A binder for this site on AGR378Cp, from Eremothecium, has to cover nonpolar patches while accommodating the charged side chains around them. The surface is mostly helical, with leucines, phenylalanines and alanines interspersed among arginines and glutamates, and burying a polar group without a partner generally costs energy. The structures described here and the effect of each sequence change are inferred by computation, not measured.

Target sequence: MAGSEVARRPVQIAEFKTAVRELSQQELAAARQALEARARQLARTSERLARHVQELEQQEGEGGNLALFRTSLRENEVVLGNCRERLEAVGLEEEFRGYAGATAADGRPQKQARAHN

Starting design, a minibinder of 77 residues: MENPKRRSRRIRELLQIIKKLEKELEEIMDILEEARKRPKEGVSLEEIEIVAKMFRKVNRKLEDKWMLLILAMRKSR

A model of the two together, with the target as the first chain:
Amino acid sequence: MAGSEVARRPVQIAEFKTAVRELSQQELAAARQALEARARQLARTSERLARHVQELEQQEGEGGNLALFRTSLRENEVVLGNCRERLEAVGLEEEFRGYAGATAADGRPQKQARAHN
Amino acid sequence: MENPKRRSRRIRELLQIIKKLEKELEEIMDILEEARKRPKEGVSLEEIEIVAKMFRKVNRKLEDKWMLLILAMRKSR
């Protein structure tokens, strides 16, 4: 399973930007929320892994798993960087579609359309 | 050639799977932290290695699902 890079590398940012343009407004917002949640998870995980690595390095306890944790941390940081890059791209696409104000009026719970009440 | 409605449904399904896997990942990290704090509590180095490998496996599943999500987002052709 972790037999290495077999899975896939994240899509290049240029390809991601192209894909983001294809999304509906609802899909774009969902992608933003998912990227934000993932970035939070990755950042927390990196902090926790870094503390494990620090403590194992100080103990020199042969941690047995120091290399495993270092590899996990490095992989996590790469993924986090990619995730943040994609978040920036999503934000730029949101501004492109309508700039901050139009995005706020576009579909955010700013007001109901012509609901007659 | 994918039907836009099917594409949107696939995107939603992948997002739900990702959210579930993120919760699993956090639970695994909590187990690792507890094992580190209390090695006398009966967690051996071998058990820690198994949990750490589970962490990497779930993290790989997350990456796979994210790649599938990105591919589903693309018009793809």
């Amino acid at each position: 399973m972790a037999g290495s890079e077999v899975a896939r590398r994240p899509v290049q940012i240029a390809e991601f930007k192209t894909a983001v343009r294809e999304l509906s407004q609802q899909e774009l917002a969902a992608a933003r929320q998912a990227l934000e949640a993932r970035a939070r998870q990755l950042a927390r995980t990196s902090e926790r892994l870094a503390r494990h690595v620090q403590e194992l390095e100080q103990q020199e306890g042969e941690g047995g798993n120091l290399a495993l944790f270092r590899t996990s941390l490095r992989e996590n940081e790469v993924v986090l960087g990619n995730c943040r890059e994609r978040l920036e791209a999503v934000g730029l696409e949101e501004e492109f579609r309508g700039y901050a104000g139009a995005t706020a009026a576009d579909g955010r719970p700013q007001k109901q359309a012509r609901a007659h009440n | 050639m994918e039907n836009p409605k099917r594409r949107s449904r696939r995107i939603r399904e992948l997002l739900q799977i990702i959210k579930k896997l993120e919760k699993e990942l956090e639970e695994i990290m909590d187990i690792l932290e507890e094992a580190r704090k209390r090695p006398k509590e009966g967690v051996s180095l071998e058990e820690i290695e198994i949990v750490a490998k589970m962490f990497r496996k779930v993290n790989r599943k997350l990456e796979d699902k994210w790649m599938l999500l990105i591919l589903a987002m693309r018009k793809s052709r």

The binder meets the target with two helices. On the first, Asp30 and Glu33 pair with target Arg48, and Arg36 pairs with target Glu55. The second supplies most of the nonpolar contact, from Ile48 against target Phe69, through Phe55 and Trp66, to Ile70 and Met73 against target Phe16. Each trial alters the best design so far, called the baseline, and its replacements are carried forward only if they improve on it.

Trial 1 makes E26Q in the first helix, giving a variant predicted to be a weaker binder than the baseline. Binder Glu26 only grazes target Gln41 and Arg48, and with glutamine the complex cannot be modelled reliably. Since the replacement keeps the size and removes the charge, attraction to the nearby arginine may matter even without close contact.

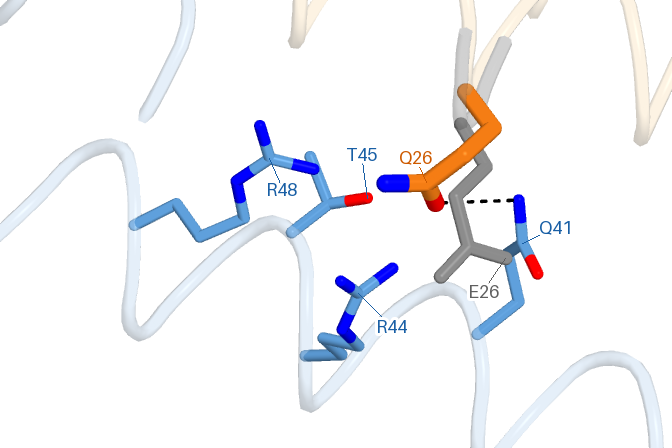
E26Q, with the old side chain in gray, the new one in orange, and target Gln41, Arg44, Thr45 and Arg48 in blue. Dashes in these pictures mark polar contacts in a single prediction; the description keeps to bonds found in a majority of the models.

In trial 2, the variant with R36K in the first helix and L45Q in the second is predicted to perform on par with the baseline. Binder Lys36 reproduces the arginine's hydrogen bond to target His52 and salt bridge with Glu55, so either long cation appears to serve. Binder Gln45 adds a hydrogen bond to target Asn65, which leucine only brushes, but the pair brings no net benefit.

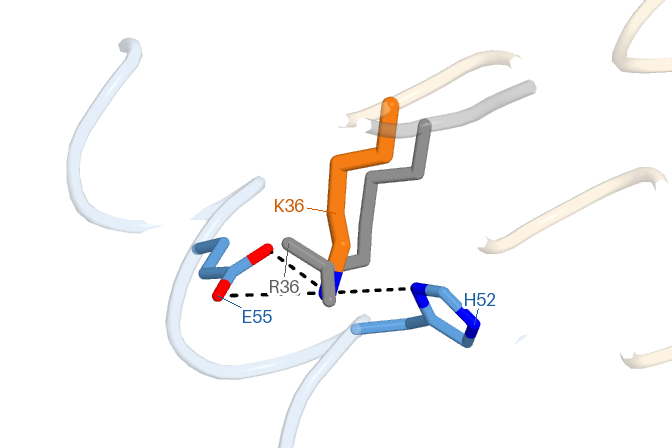
R36K beside target His52 and Glu55.

Trial 3 sets E22N, M67E and M73L against the baseline: the variant is expected to bind more weakly. Beforehand, binder Glu22 lies lightly against target Ala37, Arg38 and Gln41, Met67 rests along the target loop from Arg8 to Val11, and Met73 covers target Phe16 and Leu23. The variant's placement is uncertain, and the loss cannot be assigned to any one replacement.

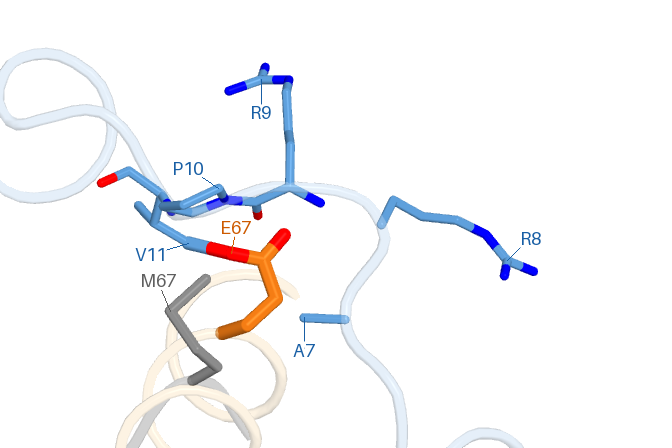
M67E beside target Ala7 through Val11.

Trial 4, M29L, gives a predicted binder about as effective as the baseline. Leucine sits against target Thr45 and Arg48 just as methionine does, suggesting that a medium-sized nonpolar side chain is enough at this first-helix position. Methionine stays.

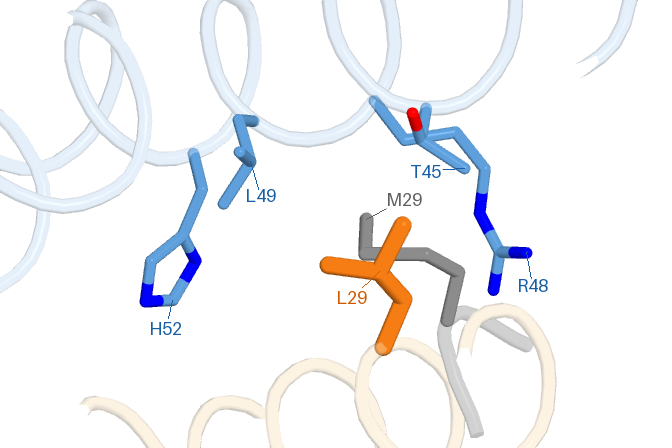
M29L with target Thr45, Arg48, Leu49 and His52.

In trial 5, the R7K and L32V variant performs worse than the baseline in the prediction. Both first-helix positions make only glancing contact, Arg7 with target Glu22, Leu23 and Glu27, and Leu32 with target His52 and Phe69. Each replacement keeps the chemical class but shortens the reach. No dependable complex emerges, and such light contacts do not explain the loss.

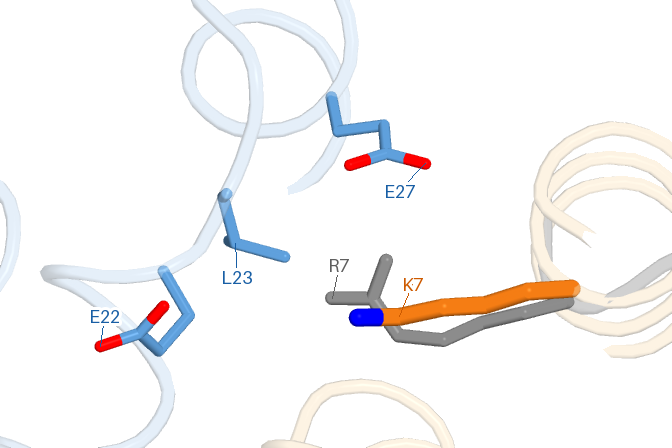
R7K near target Glu22, Leu23 and Glu27.

Trial 6 compares E33K, A52L and E63V with the baseline: predicted binding is weaker. Lysine puts a positive charge where binder Glu33 pairs with target Arg48. Leucine adds bulk where Ala52 fits against target Leu68 and Phe69, and valine shortens the side chain that meets target Val79. Repulsion and crowding are both plausible, but there is no trustworthy structure to distinguish them.

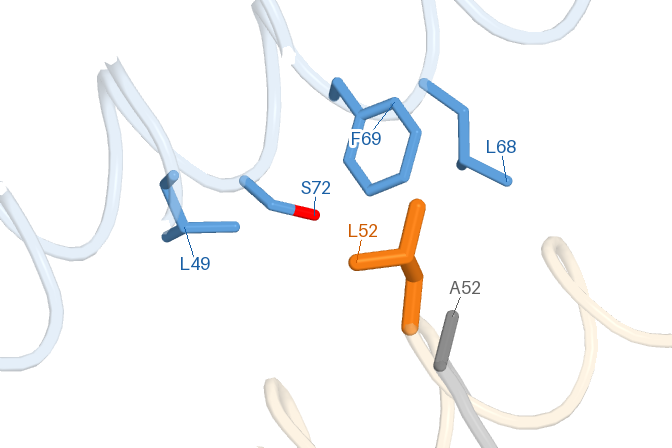
A52L among target Leu49, Leu68, Phe69 and Ser72.

Trial 7 makes R74N at the end of the second helix, and the result is modelled as a weaker binder than the baseline. Binder Arg74 leans on target Ala19 without forming a salt bridge. The new arrangement is unresolved, but a short polar asparagine probably cannot supply the nonpolar contact that arginine's carbon chain offers.

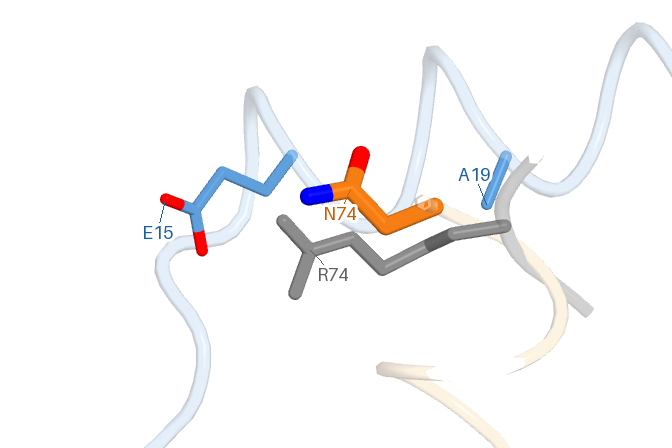
R74N beside target Glu15 and Ala19.

In trial 8, the R7K and R56G variant is predicted to fare worse than the baseline. Binder Arg56, in the second helix, lies across target Leu68 and Ser72 and pairs with Glu75. Glycine removes that side chain and tends to destabilize helices. The binder cannot be placed with confidence, however, and R7K also appears in trial 5, so glycine need not be the sole cause.

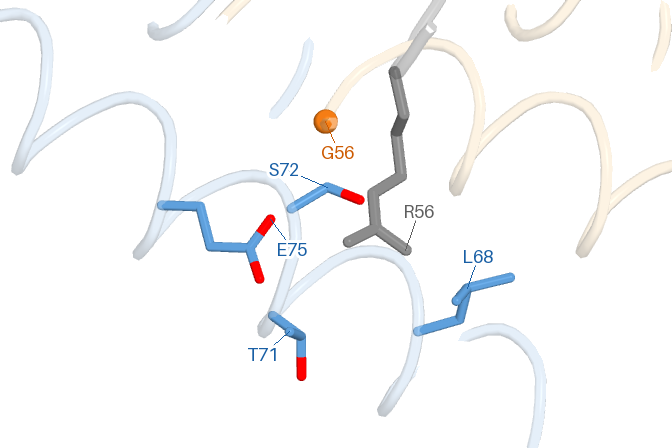
R56G with target Leu68, Thr71, Ser72 and Glu75.

Trial 9 puts L45N against the baseline: the two are expected to bind about the same. Like glutamine before it, binder Asn45 turns a marginal contact with target Asn65 into a hydrogen bond. At the edge of an interface, such a bond may do little more than replace one to water. Leucine is retained.

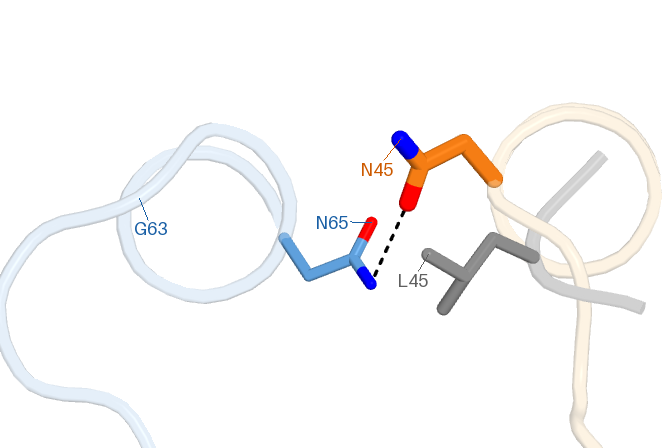
L45N near target Gly63 and Asn65.

Trial 10 combines M29Y and E33S, yielding a weaker predicted binder than the baseline. Both original residues engage target Arg48, Met29 by packing and Glu33 also by charge. Serine cannot keep the salt bridge, and tyrosine may be too large for a space that accepts methionine or leucine. Without a reliable model of the variant, either explanation remains open.

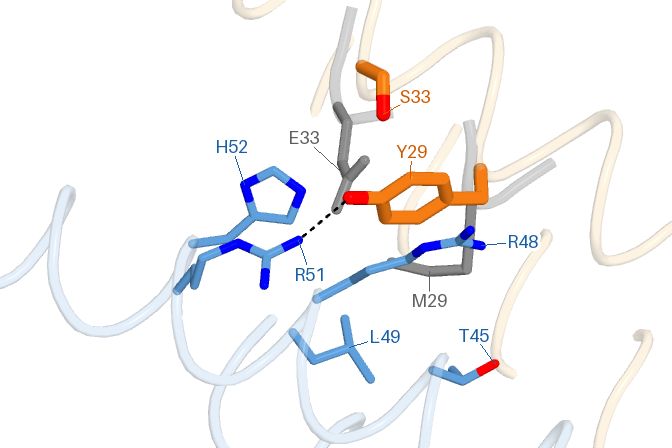
M29Y and E33S with target Thr45, Arg48, Leu49, Arg51 and His52.

In trial 11, the L32Q, E49Y and L71I variant is computed to perform worse than the baseline. The original contacts are all faint: binder Leu32 with target His52 and Phe69, Glu49 with target Asn65 and Leu68, and Leu71 with target Arg8. The variant has no well-defined bound position and the cause is unclear, although a change at Leu32 again accompanies a loss.

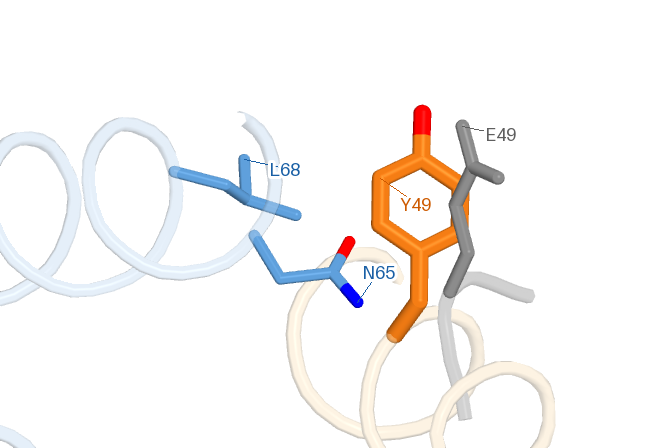
E49Y beside target Asn65 and Leu68.

Trial 12 weighs K75E against the baseline: predicted binding is about the same. Binder Lys75, in the tail after the second helix, touches target Glu22, whereas glutamate finds no lasting partner. Tolerance of a charge reversal suggests that this contact contributes little, and the baseline stands.

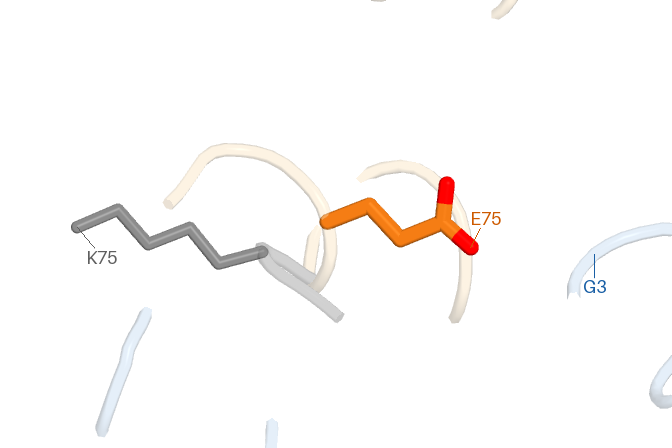
K75E with target Gly3, the old binder superimposed on the new pose.

Trial 13 makes L32S, R36K and D64I, and the variant is expected to be a weaker binder than the baseline. Its bound geometry is uncertain. Because R36K is tolerated in trial 2, suspicion falls on the loss of binder Leu32 near target Phe69, or of Asp64 at the fringe of target Arg8. Every variant that replaces Leu32 has fallen behind, but none changes it alone.

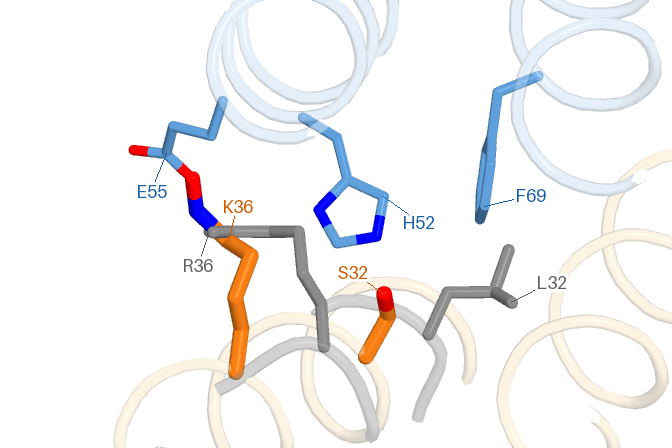
R36K and L32S with target His52, Glu55 and Phe69.

In trial 14, the F55Y variant is predicted to perform better than the baseline. The ring at this second-helix position keeps its place against target Thr45, Leu49 and Ser72, and tyrosine adds a hydrogen bond to target Asn76. The pocket is partly nonpolar and partly polar, so the likely advantage is a hydroxyl that finds a partner while the ring's packing is preserved. F55Y enters the baseline.

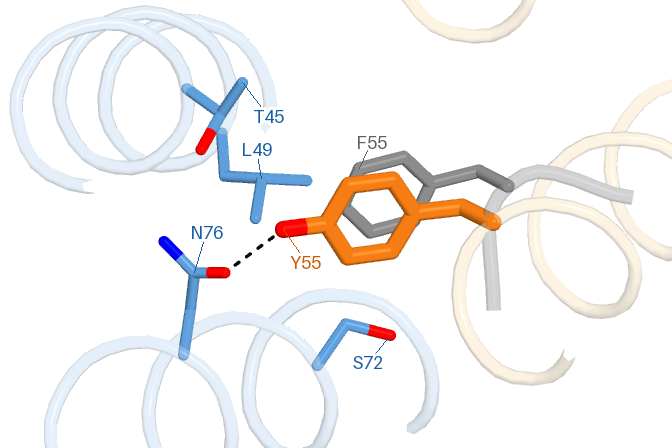
F55Y among target Thr45, Leu49, Ser72 and Asn76.

Trial 15 sets I48V and M67E against this baseline: the variant is predicted to bind more tightly. Binder Val48 keeps isoleucine's contact with target Phe69. Met67, which in the current baseline rests on target Gln12, gives way to a glutamate that lies against target Pro10 and Val11, hydrogen bonds to the Val11 backbone and pairs with Arg86. Binder Ile70 also gains contact with Val11.

A carboxylate suits a place that offers both a backbone amide and an arginine, but neither replacement is tested alone. M67E is also part of the losing variant in trial 3, so the accompanying sequence matters. Both replacements are carried forward.

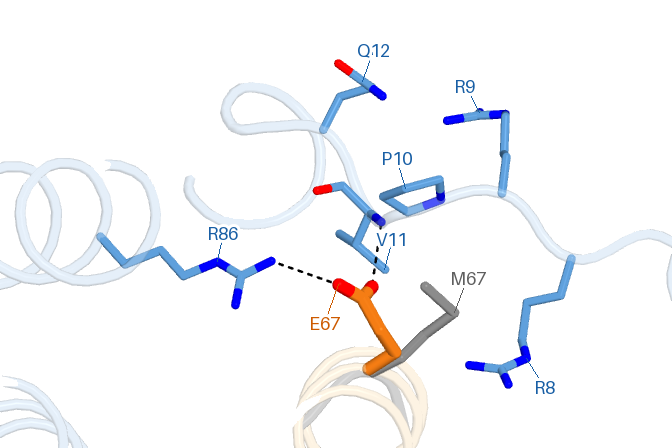
M67E with target Arg8 through Gln12 and Arg86.

Trial 16 introduces E22T, R56F and E63W, producing a far weaker predicted binder than the baseline. In the baseline, binder Glu22 contacts target Gln41, Arg56 pairs with target Glu75, and Glu63 pairs with target Arg38 while touching Val79. The aromatic replacements cannot keep those salt bridges, and threonine is less suited to a helix than glutamate. Any of these could contribute, and no credible complex is available to separate them.

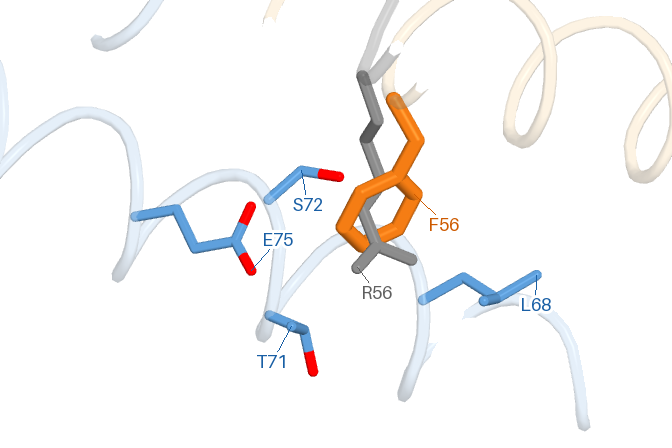
R56F with target Leu68, Thr71, Ser72 and Glu75.

In trial 17, the E22D variant is computed to perform far worse than the baseline. Binder Asp22 keeps the backbone hydrogen bond with target Gln41 and gains a salt bridge with Arg38, but loses the packing against Gln41. Binder Glu67 also loses its packing against target Val11. Aspartate's shorter reach and lower helix propensity may be responsible, though the contacts hardly account for so large a drop.

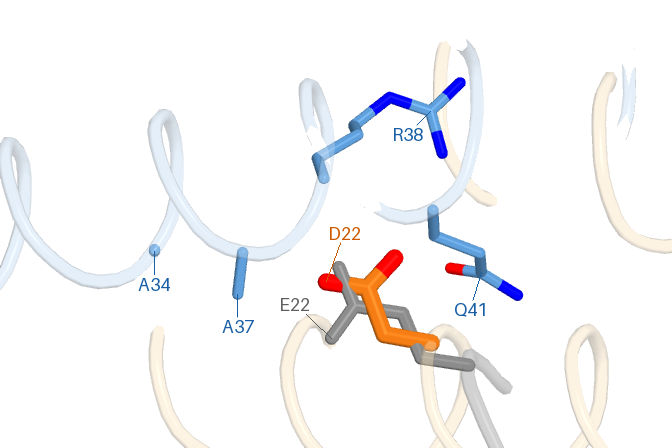
E22D with target Ala34, Ala37, Arg38 and Gln41.

Trial 18 compares E49K with the baseline: the two are modelled as binding about equally. Binder Glu49, early in the second helix, rests on target Leu68, while lysine only skims Asn65 and Leu68. Neither that packing nor the sign of the charge seems important here, and glutamate stays.

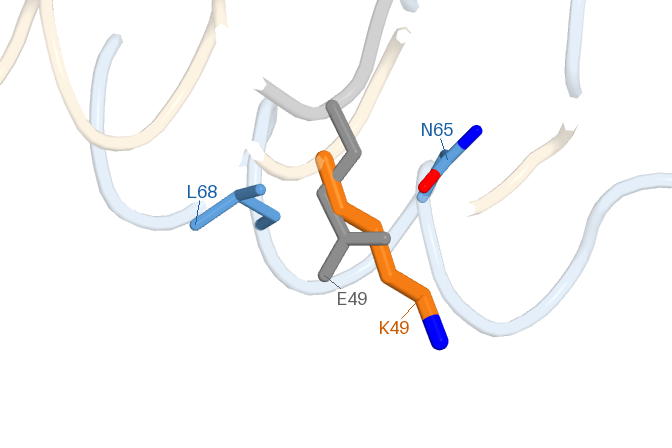
E49K beside target Asn65 and Leu68.

Trial 19 makes L62S, L71R and R74L along the second helix, giving a variant predicted to be a stronger binder than the baseline. Binder Ser62 largely gives up leucine's contact with target Arg38. Arg71 keeps the packing against target Val11 and adds a hydrogen bond to the backbone of target Arg9. Leu74 covers target Phe16 as well as Ala19, which agrees with the inference from R74N that this position needs nonpolar reach.

The whole binder also shifts. Its Trp66 gains contact with target Arg38 and its Ile70 with target Leu35, while its Glu26 moves its packing from target Gln41 to Arg44. Binder Leu25 loses contact with Gln41, and Glu22 loses its backbone hydrogen bond there. The gain belongs to the replacements together, and all are kept.

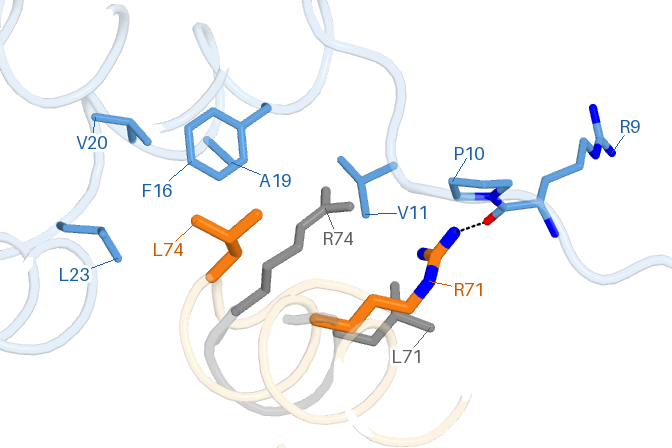
R74L and L71R with target Arg9, Val11, Phe16 and Ala19, the old binder superimposed on the new pose.

The best design overall carries I48V, F55Y, L62S, M67E, L71R and R74L. It is predicted to bind far better than the starting design, and its interface is modelled with confidence.

Final sequence: MENPKRRSRRIRELLQIIKKLEKELEEIMDILEEARKRPKEGVSLEEVEIVAKMYRKVNRKSEDKWELLIRAMLKSR

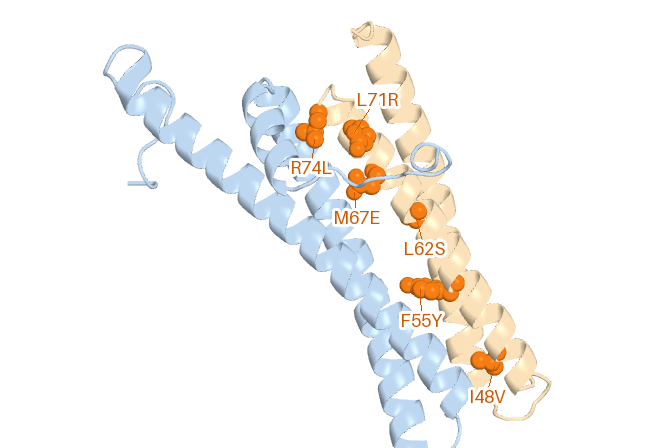
The whole final complex, with the target in pale blue, the binder in pale orange, and side chains that differ from the start as orange spheres.

The predictions favor a binder whose second helix lays nonpolar side chains along the target's nonpolar patches. Compact Val48 and Ala52 fit against target Phe69, Trp66 covers target Ala34 and Arg38, Met73 meets target Ala30, Ala31 and Ala34, and Ile70 and Leu74 share target Phe16. Among these, polar groups are favored where they meet a partner while maintaining packing. Binder Tyr55, which joins Asn59 in bonding to target Asn76, is the only gain isolated by a single replacement. Binder Glu67 and Arg71, each introduced in combination, engage the backbone of the target's N-terminal loop, and Glu67 also pairs with target Arg86.

The predictions also favor complementary charge: acids at binder positions 26, 30 and 33 around target Arg48, a long cation at 36 for target Glu55, and arginines at 7 and 56 for target Glu27 and Glu75 respectively. They argue most directly against neutralizing binder Glu26, shortening binder Glu22 or placing a short polar residue at 74. With less certainty, because the changes come in groups, they disfavor replacing Leu32, adding bulk at 29 or 52, and exchanging the charged residues at 56 and 63 for aromatics. Binder positions 45, 49 and 75 tolerate the polar or charged replacements tried, but an extra hydrogen bond or a reversed charge at these margins brings no predicted gain.